Target, a peptidase M24 domain-containing protein from Pseudomonadota (possibly a single domain of it): MKGRRGPDMAACAAAAKTLFDRVEAHWRDTRCSGVALYDFAHAEAKALGWQLNLDIKGHRVSDFPHAIYRAGDLGDYLERPNGGLWILEIQIAHPHKPYGAFYEDLLV

Starting design, a 66-residue minibinder: MSERLKKIVKMVEKIMKFAGKSVSPIPVVREGHGILAVFLFDEVSEEDREEKIMEIAEKIYEVIYQ

Computed backbone of the complex, before any changes:
């Protein structure tokens, strides 16, 4: 099937990367908290016409400390996430069609 | 099961919960430091759900770590 009208899977993949880049720039430029960063991601996903998965909110780079210290998700972190320590995760889906995309990378 | 794989399993579970459906195997690639995946949402029976989660998670693990 050729479902190329409106957003399609290739456009979805491109949107995930675009959203990642915008969120990364926001992090770099504003020095906001992890919570504020994912609030921005949510608003930007809507503006681009995609739904952001609110359960996928990034994580600390694994180094094997346990969650005793509330290492938690990036999107629940109340302070500015320092570069080199956090993975930004962006997962989106089309509002109505059966596809989505995921992009993640280290914030540096 | 390794801690790395456990994290990926949790990620796949969250994606499938968000979709309300399974996700089909689709290219997972490394682009520089980043990981890109594209998902087609599809039906899965409840009895196959755990097996499907593990299948997808293992494919993602291979791209990231192997």
């Amino acid at each position: 099937m050729k479902g190329r009208r409106g957003p399609d899977m290739a456009a979805c993949a491109a949107a995930a990367k675009t959203l990642f880049d915008r969120v990364e720039a926001h992090w770099r430029d504003t020095r906001c908290s992890g919570v504020a960063l994912y609030d921005f991601a949510h608003a930007e996903a809507k503006a681009l016409g995609w739904q952001l998965n609110l359960d996928i909110k990034g994580h600390r780079v694994s180094d094997f400390p346990h969650a005793i210290y509330r290492a938690g998700d990036l999107g629940d972190y109340l302070e500015r996430p320092n570069g080199g320590l956090w993975i930004l995760e962006i997962q989106i889906a089309h509002p109505h069609k059966p596809y989505g995309a995921f992009y993640e990378d280290l914030l540096v | 099961m390794s801690e790395r794989l456990k994290k990926i399993v949790k990620m796949v579970e969250k994606i499938m919960k968000f979709a309300g459906k399974s996700v089909s195997p689709i290219p997972v690639v490394r682009e520089g430091h980043g990981i890109l995946a594209v998902f087609l949402f599809d039906e899965v029976s409840e009895e196959d759900r755990e097996e499907k989660i593990m299948e997808i998670a293992e494919k993602i693990y291979e791209v990231i770590y192997q």

The site centred on a target strand running from Tyr99 to Leu106. The binder's second strand paired with it through backbone hydrogen bonds, while the binder's first helix lay across target residues including Asn53, Ile56 and Gln91. All structures and binding effects here are model predictions, not experimental findings.

Edits refer to binder residues, and each variant was compared with the best design so far, called the working design.

## Position 15

Changing isoleucine 15 to glutamine made predicted binding much weaker. In the first helix, Ile15 had packed against target Ile56 and Gln91. The variant could not be placed reliably, but the longer, more flexible glutamine may have fitted poorly where a compact, branched side chain had sat.

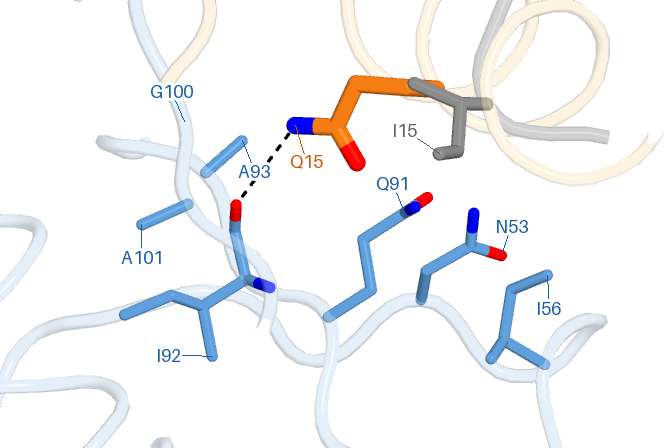
Isoleucine 15 (old side chain, gray) to glutamine (new, orange), with target residues including Ile56 and Gln91 in blue. Only one of the repeated predictions is pictured each time, with dashes for its possible hydrogen bonds; the text counts only contacts that most of the models share.

## Position 35

With isoleucine 35 changed to aspartate, the binder was expected to bind far worse. Ile35, on the second strand, had paired with the backbone of target Glu104 and rested against that residue. No dependable pose emerged, and repulsion between the two acids was a plausible cause.

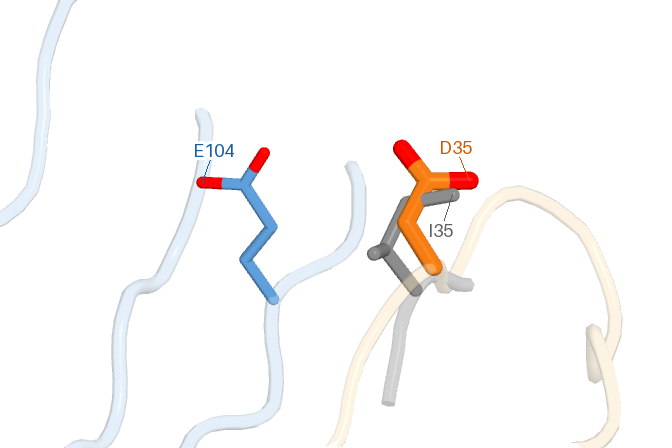
Isoleucine 35 to aspartate, with target Glu104.

## Positions 39 and 40

Relative to the working design, phenylalanine 39 to threonine plus leucine 40 to phenylalanine gave a poorer predicted binder. On the second strand, Phe39 had covered target Gly100, Ala101 and Phe102, and Leu40 had touched Pro98. The new pose was uncertain, so lost aromatic surface at 39 and extra bulk at 40 both remained possible explanations.

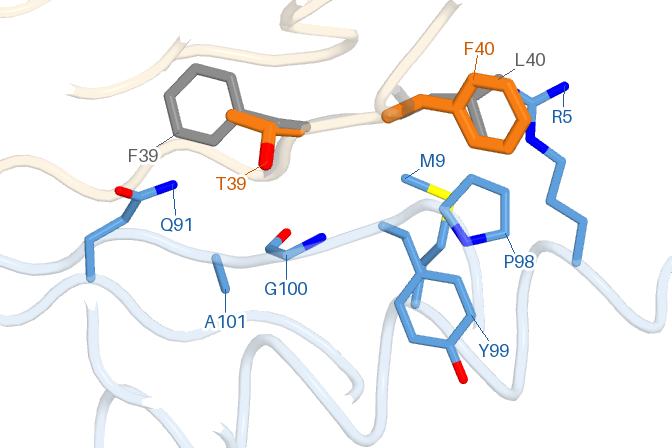
Phenylalanine 39 to threonine and leucine 40 to phenylalanine, with target residues including Pro98, Gly100 and Ala101.

## Positions 35 and 40

The variant with isoleucine 35 to phenylalanine and leucine 40 to valine looked like an improvement in the predictions. Phe35 kept the backbone pairing with target Glu104 and also reached Phe102. Val40, a type of residue well suited to strands, traded target Pro98 for Arg5 and Tyr99.

Elsewhere, binder Pro27 met target Met9, and binder Glu31 gained a salt bridge to target Lys17 and packing on Tyr103. Neither edit could be credited alone, and both entered the working design.

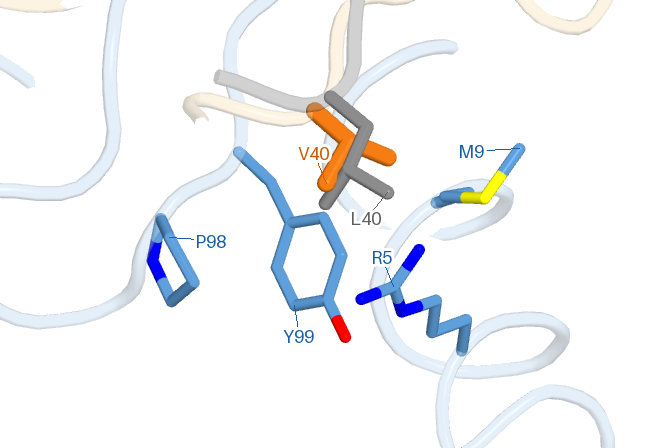
Leucine 40 to valine, with target Arg5, Met9, Pro98 and Tyr99.

## Positions 39 and 41

Phenylalanine 39 to glutamine together with phenylalanine 41 to threonine made computed binding much weaker. These second-strand residues had covered target Ala93 and the stretch from Pro98 to Ala101. The variant had no trustworthy pose, perhaps because smaller polar side chains could not replace the rings on this largely nonpolar surface.

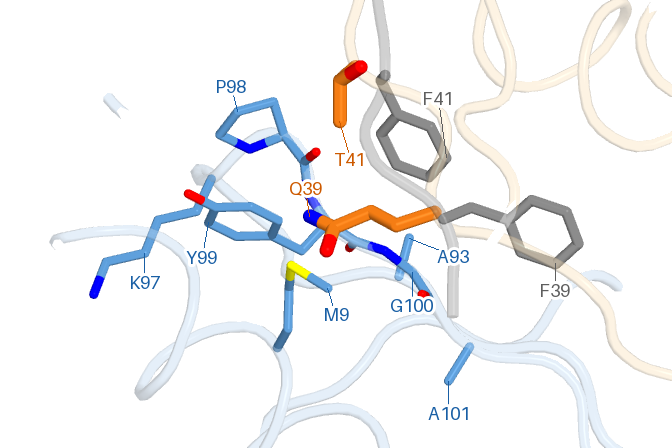
Phenylalanine 39 to glutamine and phenylalanine 41 to threonine, laid onto the earlier design's pose, with target residues including Ala93, Pro98 and Gly100.

## Positions 17 and 34

As for lysine 17 to glycine with glycine 34 to serine, the binder ended up binding far worse in the model. The helix lost binder Lys17's faint contact with target Asp55. In the loop, Ser34 made a backbone hydrogen bond to target Asp105, which Gly34 had only grazed, but the recently gained contacts of binder Pro27 and Glu31 disappeared. Glycine may have loosened the helix, or serine may have reshaped the loop.

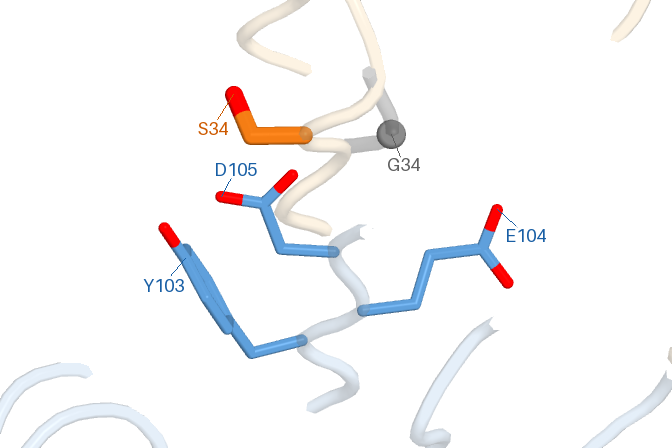
Glycine 34 to serine, with target Tyr103, Glu104 and Asp105.

## Positions 35 and 38

Changing phenylalanine 35 to serine and valine 38 to isoleucine produced a far poorer predicted binder, with no reliable pose. Serine removed the ring that had lain on target Phe102 and Glu104. Further along the strand, isoleucine added bulk where Val38 had met target Met9 and Ala13. Either could have spoiled the fit.

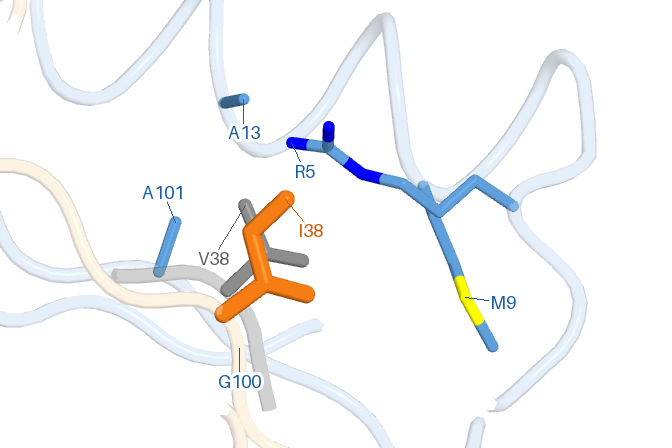
Valine 38 to isoleucine, with target residues including Met9 and Ala13.

## Position 15 again

The isoleucine 15 to threonine variant looked like a step forward in predicted binding. Thr15 kept the packing on target Gln91 and added a hydrogen bond to it. Binder Phe18 also reached target Ile92, although binder Pro27, Val38 and Val40 gave up some packing.

Threonine is short and beta-branched, so it probably preserved the fit while offering a hydroxyl. The earlier glutamine result suggested that polarity alone was not enough. Thr15 was carried forward.

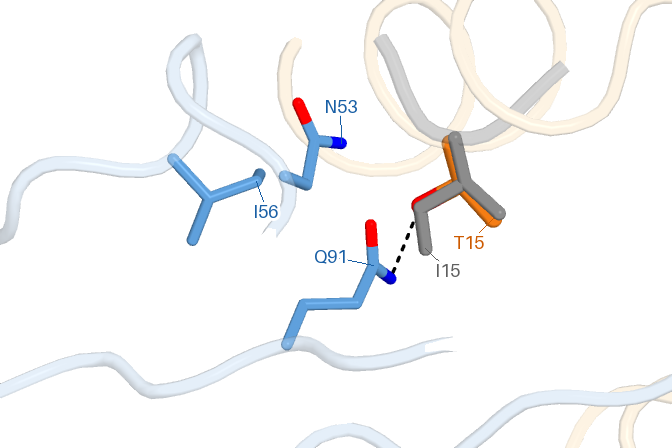
Isoleucine 15 to threonine, with target Asn53, Ile56 and Gln91.

## Position 36

Leucine 36 to threonine made modelled binding weaker. On the second strand, Leu36 had contacted target Ala13 and Tyr103. Thr36 kept Tyr103 and hydrogen-bonded to the Phe102 backbone, but no longer reached Ala13, and binder Glu31 lost its salt bridge. The new bond apparently did not make up for leucine's nonpolar reach.

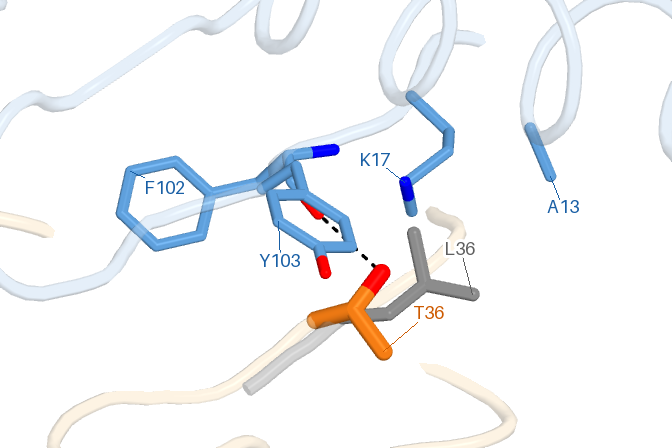
Leucine 36 to threonine, with target Ala13, Lys17, Phe102 and Tyr103.

## Positions 18 and 32

With phenylalanine 18 changed to leucine and glycine 32 to aspartate, the binder was predicted to bind far worse. From the helix, Phe18 had spanned target Gln51 to Asn53 and Gln91 to Ala93, whereas Leu18 held only Gln51 and Asn53. In the loop, Asp32 lost glycine's slight contact with target Asp105, and Glu31's salt bridge went too. The missing ring was a likely cost, but the loop edit could also have contributed.

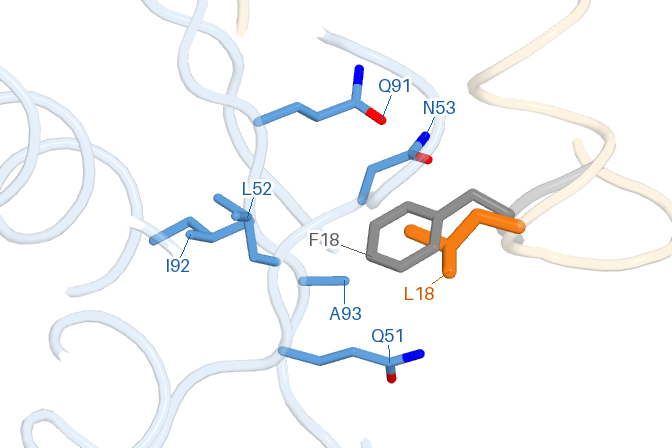
Phenylalanine 18 to leucine, with target Gln51, Leu52, Asn53, Gln91, Ile92 and Ala93.

## Position 26

Isoleucine 26 to valine gave a roughly equivalent predicted binder. By this stage Ile26, on the first strand, had no consistent contact with the target, and Val26 only brushed target Met9. Removing a methyl group at the margin seemed to matter little, and the working design kept isoleucine.

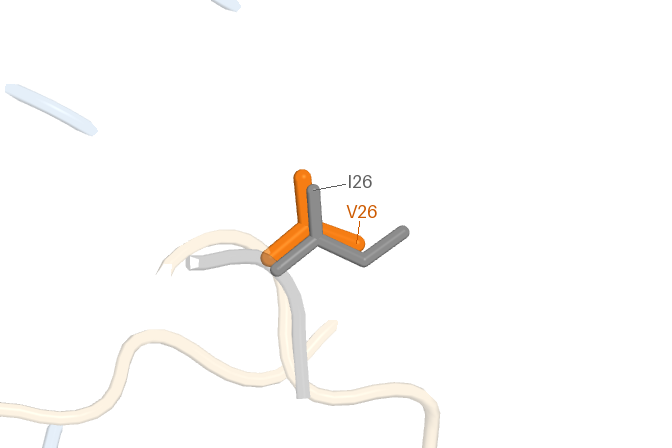
Isoleucine 26 to valine, with no target residue close enough to draw.

## Positions 3 and 7

The variant with glutamate 3 to lysine and lysine 7 to arginine looked like an improvement in computed binding. Early in the helix, Lys3 packed on target Ile68, where Glu3 had made no lasting contact. Arg7 kept what Lys7 had been doing by then, hydrogen-bonding to and packing on target His59 and forming a salt bridge with Glu104. The added packing or the more positive charge may have helped, but the edits were not separated. Both joined the working design.

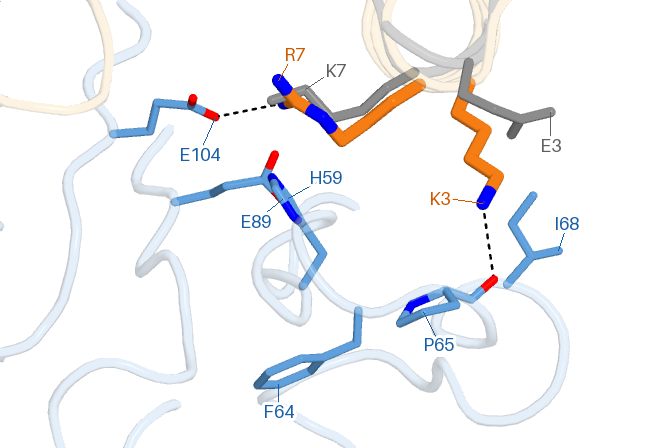
Glutamate 3 to lysine and lysine 7 to arginine, with target residues including His59, Ile68 and Glu104.

## Positions 35 and 40 again

Phenylalanine 35 to proline plus valine 40 to aspartate made predicted binding much weaker and left the pose unresolved. Proline lacks the backbone NH used in strand pairing, so it may have disrupted the link to target Glu104. Aspartate put a charge where Val40 had come to rest on nonpolar target Met9.

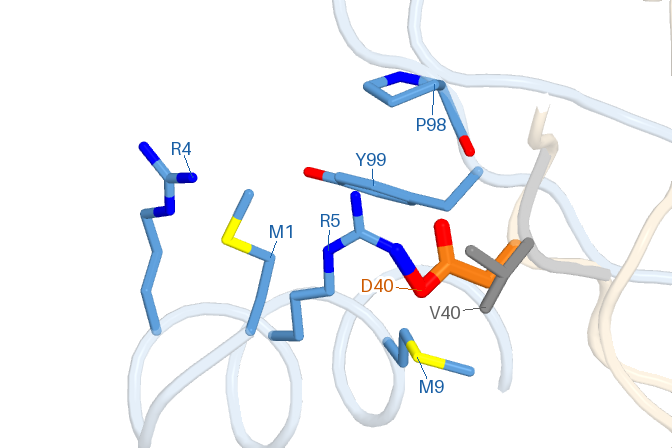
Valine 40 to aspartate, with target residues including Arg5, Met9 and Tyr99.

## Position 25

As for proline 25 to aspartate, the binder was expected to bind worse. Neither residue at this first-strand position held a regular contact with the target, and binder Phe39 even gained packing on target Gly100 and Ala101. The contacts did not explain the decline.

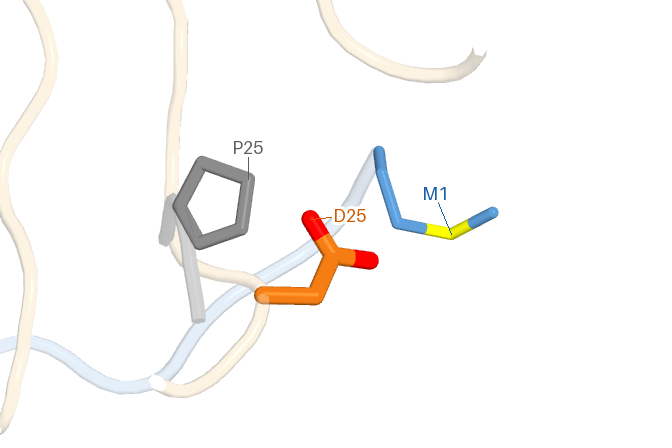
Proline 25 to aspartate, with target Met1.

## Positions 31 and 32

Against the working design, glutamate 31 to aspartate with glycine 32 to alanine gave a far poorer predicted binder. Neither new loop residue engaged the target. Glu31's salt bridge to target Lys17 and packing on Tyr103 vanished, as did binder His33's contacts with target Asp105 and Leu106. Aspartate may have been too short, or the turn may have needed glycine's flexibility.

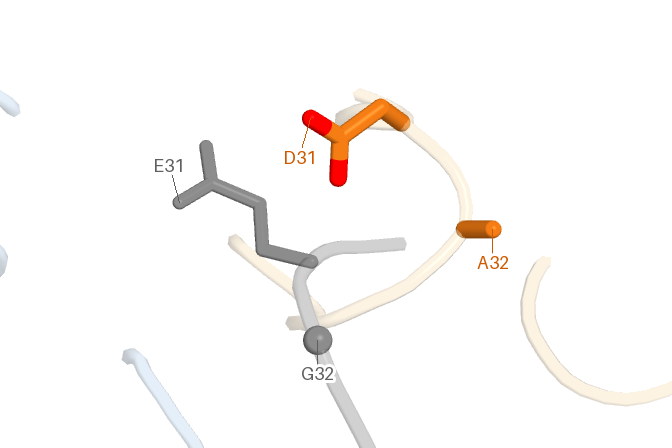
Glutamate 31 to aspartate and glycine 32 to alanine, with the old binder laid onto the new pose and no target residue close enough to draw.

## Positions 37 and 41

The variant with alanine 37 to arginine and phenylalanine 41 to leucine looked like a large step backward in the model. Both residues kept their strand pairing, and Arg37 added packing on target Phe102 and a salt bridge to Glu104. Leu41, however, held only target Pro98, losing Ala93 and Tyr99. Other contacts shifted both ways, with binder Glu31's salt bridge among the losses.

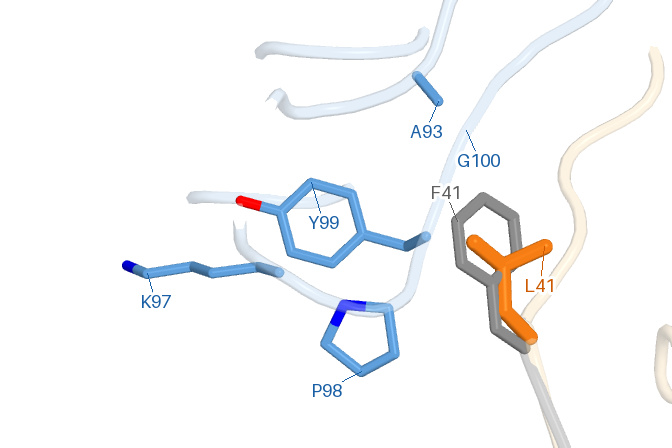
Phenylalanine 41 to leucine, with target residues including Ala93, Pro98 and Tyr99.

## Position 41

Phenylalanine 41 to leucine on its own made predicted binding much weaker. Leu41 again kept target Pro98 while losing Ala93 and Tyr99. Binder Phe39 gained some packing, and binder Arg7 lost its hydrogen bond to target His59. The ring's breadth therefore seemed important, and this edit could have accounted for the previous result without Arg37.

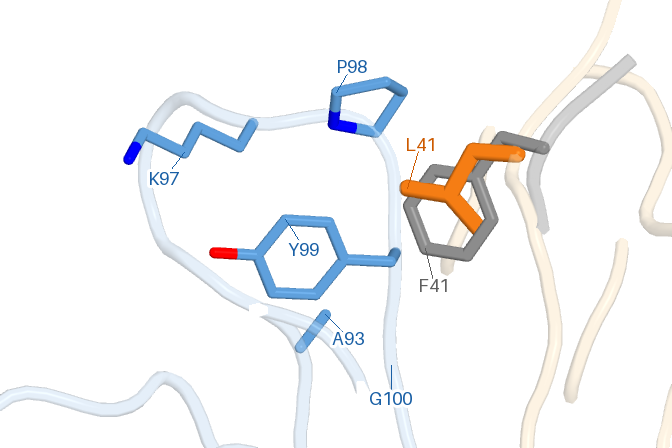
Phenylalanine 41 to leucine alone, with target Ala93, Lys97, Pro98, Tyr99 and Gly100.

## Positions 32 and 35

With glycine 32 changed to aspartate and phenylalanine 35 to proline, the binder ended up with far worse modelled binding. Pro35 lost the backbone bond to target Glu104 and only skimmed Phe102 to Glu104, while Asp32 held no contact. Binder Glu31 lost its contacts and His33 its bond to target Asp105, despite new packing by binder Met11 and Phe39. This end of the pairing appeared to have frayed, through either edit or both.

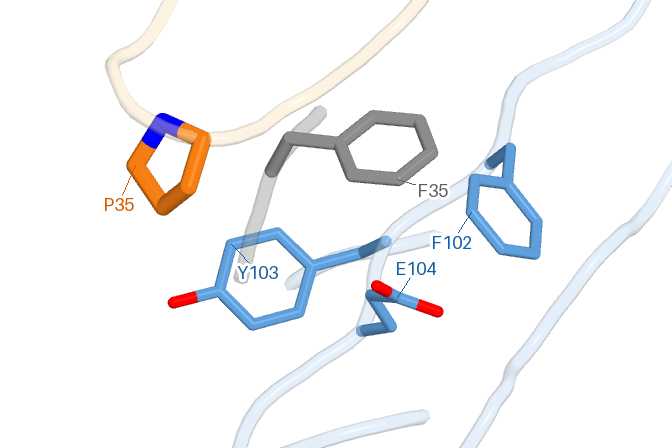
Phenylalanine 35 to proline, with target Phe102, Tyr103 and Glu104.

## The resulting design

The best design carried Lys3, Arg7, Thr15, Phe35 and Val40. It was predicted to bind far better than the start, with a confidently modelled interface.

Final sequence: MSKRLKRIVKMVEKTMKFAGKSVSPIPVVREGHGFLAVFVFDEVSEEDREEKIMEIAEKIYEVIYQ

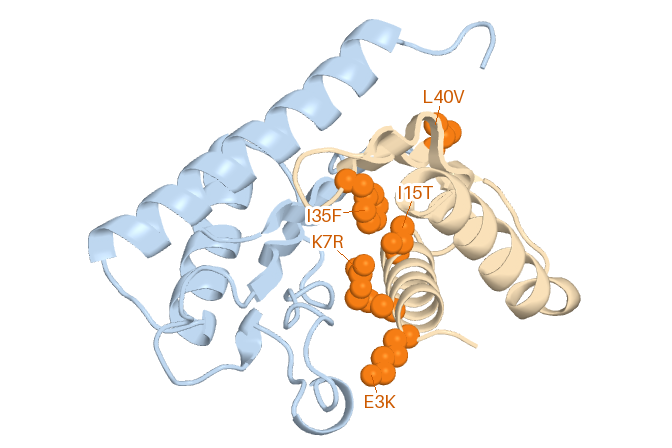
The final complex, with the target pale blue, the binder pale orange and side chains that differ from the start as orange spheres.

## What the target wanted

The predictions favored unbroken backbone pairing from binder positions 35, 37, 39 and 41 to target Glu104, Phe102, Gly100 and Pro98, backed by nonpolar side chains. Phenylalanine at 41 and leucine at 36 had direct support from single edits. Phenylalanines at 35 and 39 and valines at 38 and 40 were supported only by paired edits.

On the helix, the predictions favored a short, branched hydrogen-bonding residue at 15, facing target Gln91. Paired edits also pointed to a broad ring at 18 and basic residues at 3 and 7, near target Ile68, His59 and Glu104. The loop did best with Glu31 reaching target Lys17 and glycines at 32 and 34, though none was tested alone.

The predictions argued against aspartate at 25 or 35, glutamine at 15, leucine at 41 and, less directly, proline in the pairing strand. A new hydrogen bond or salt bridge did not rescue variants that gave up packing.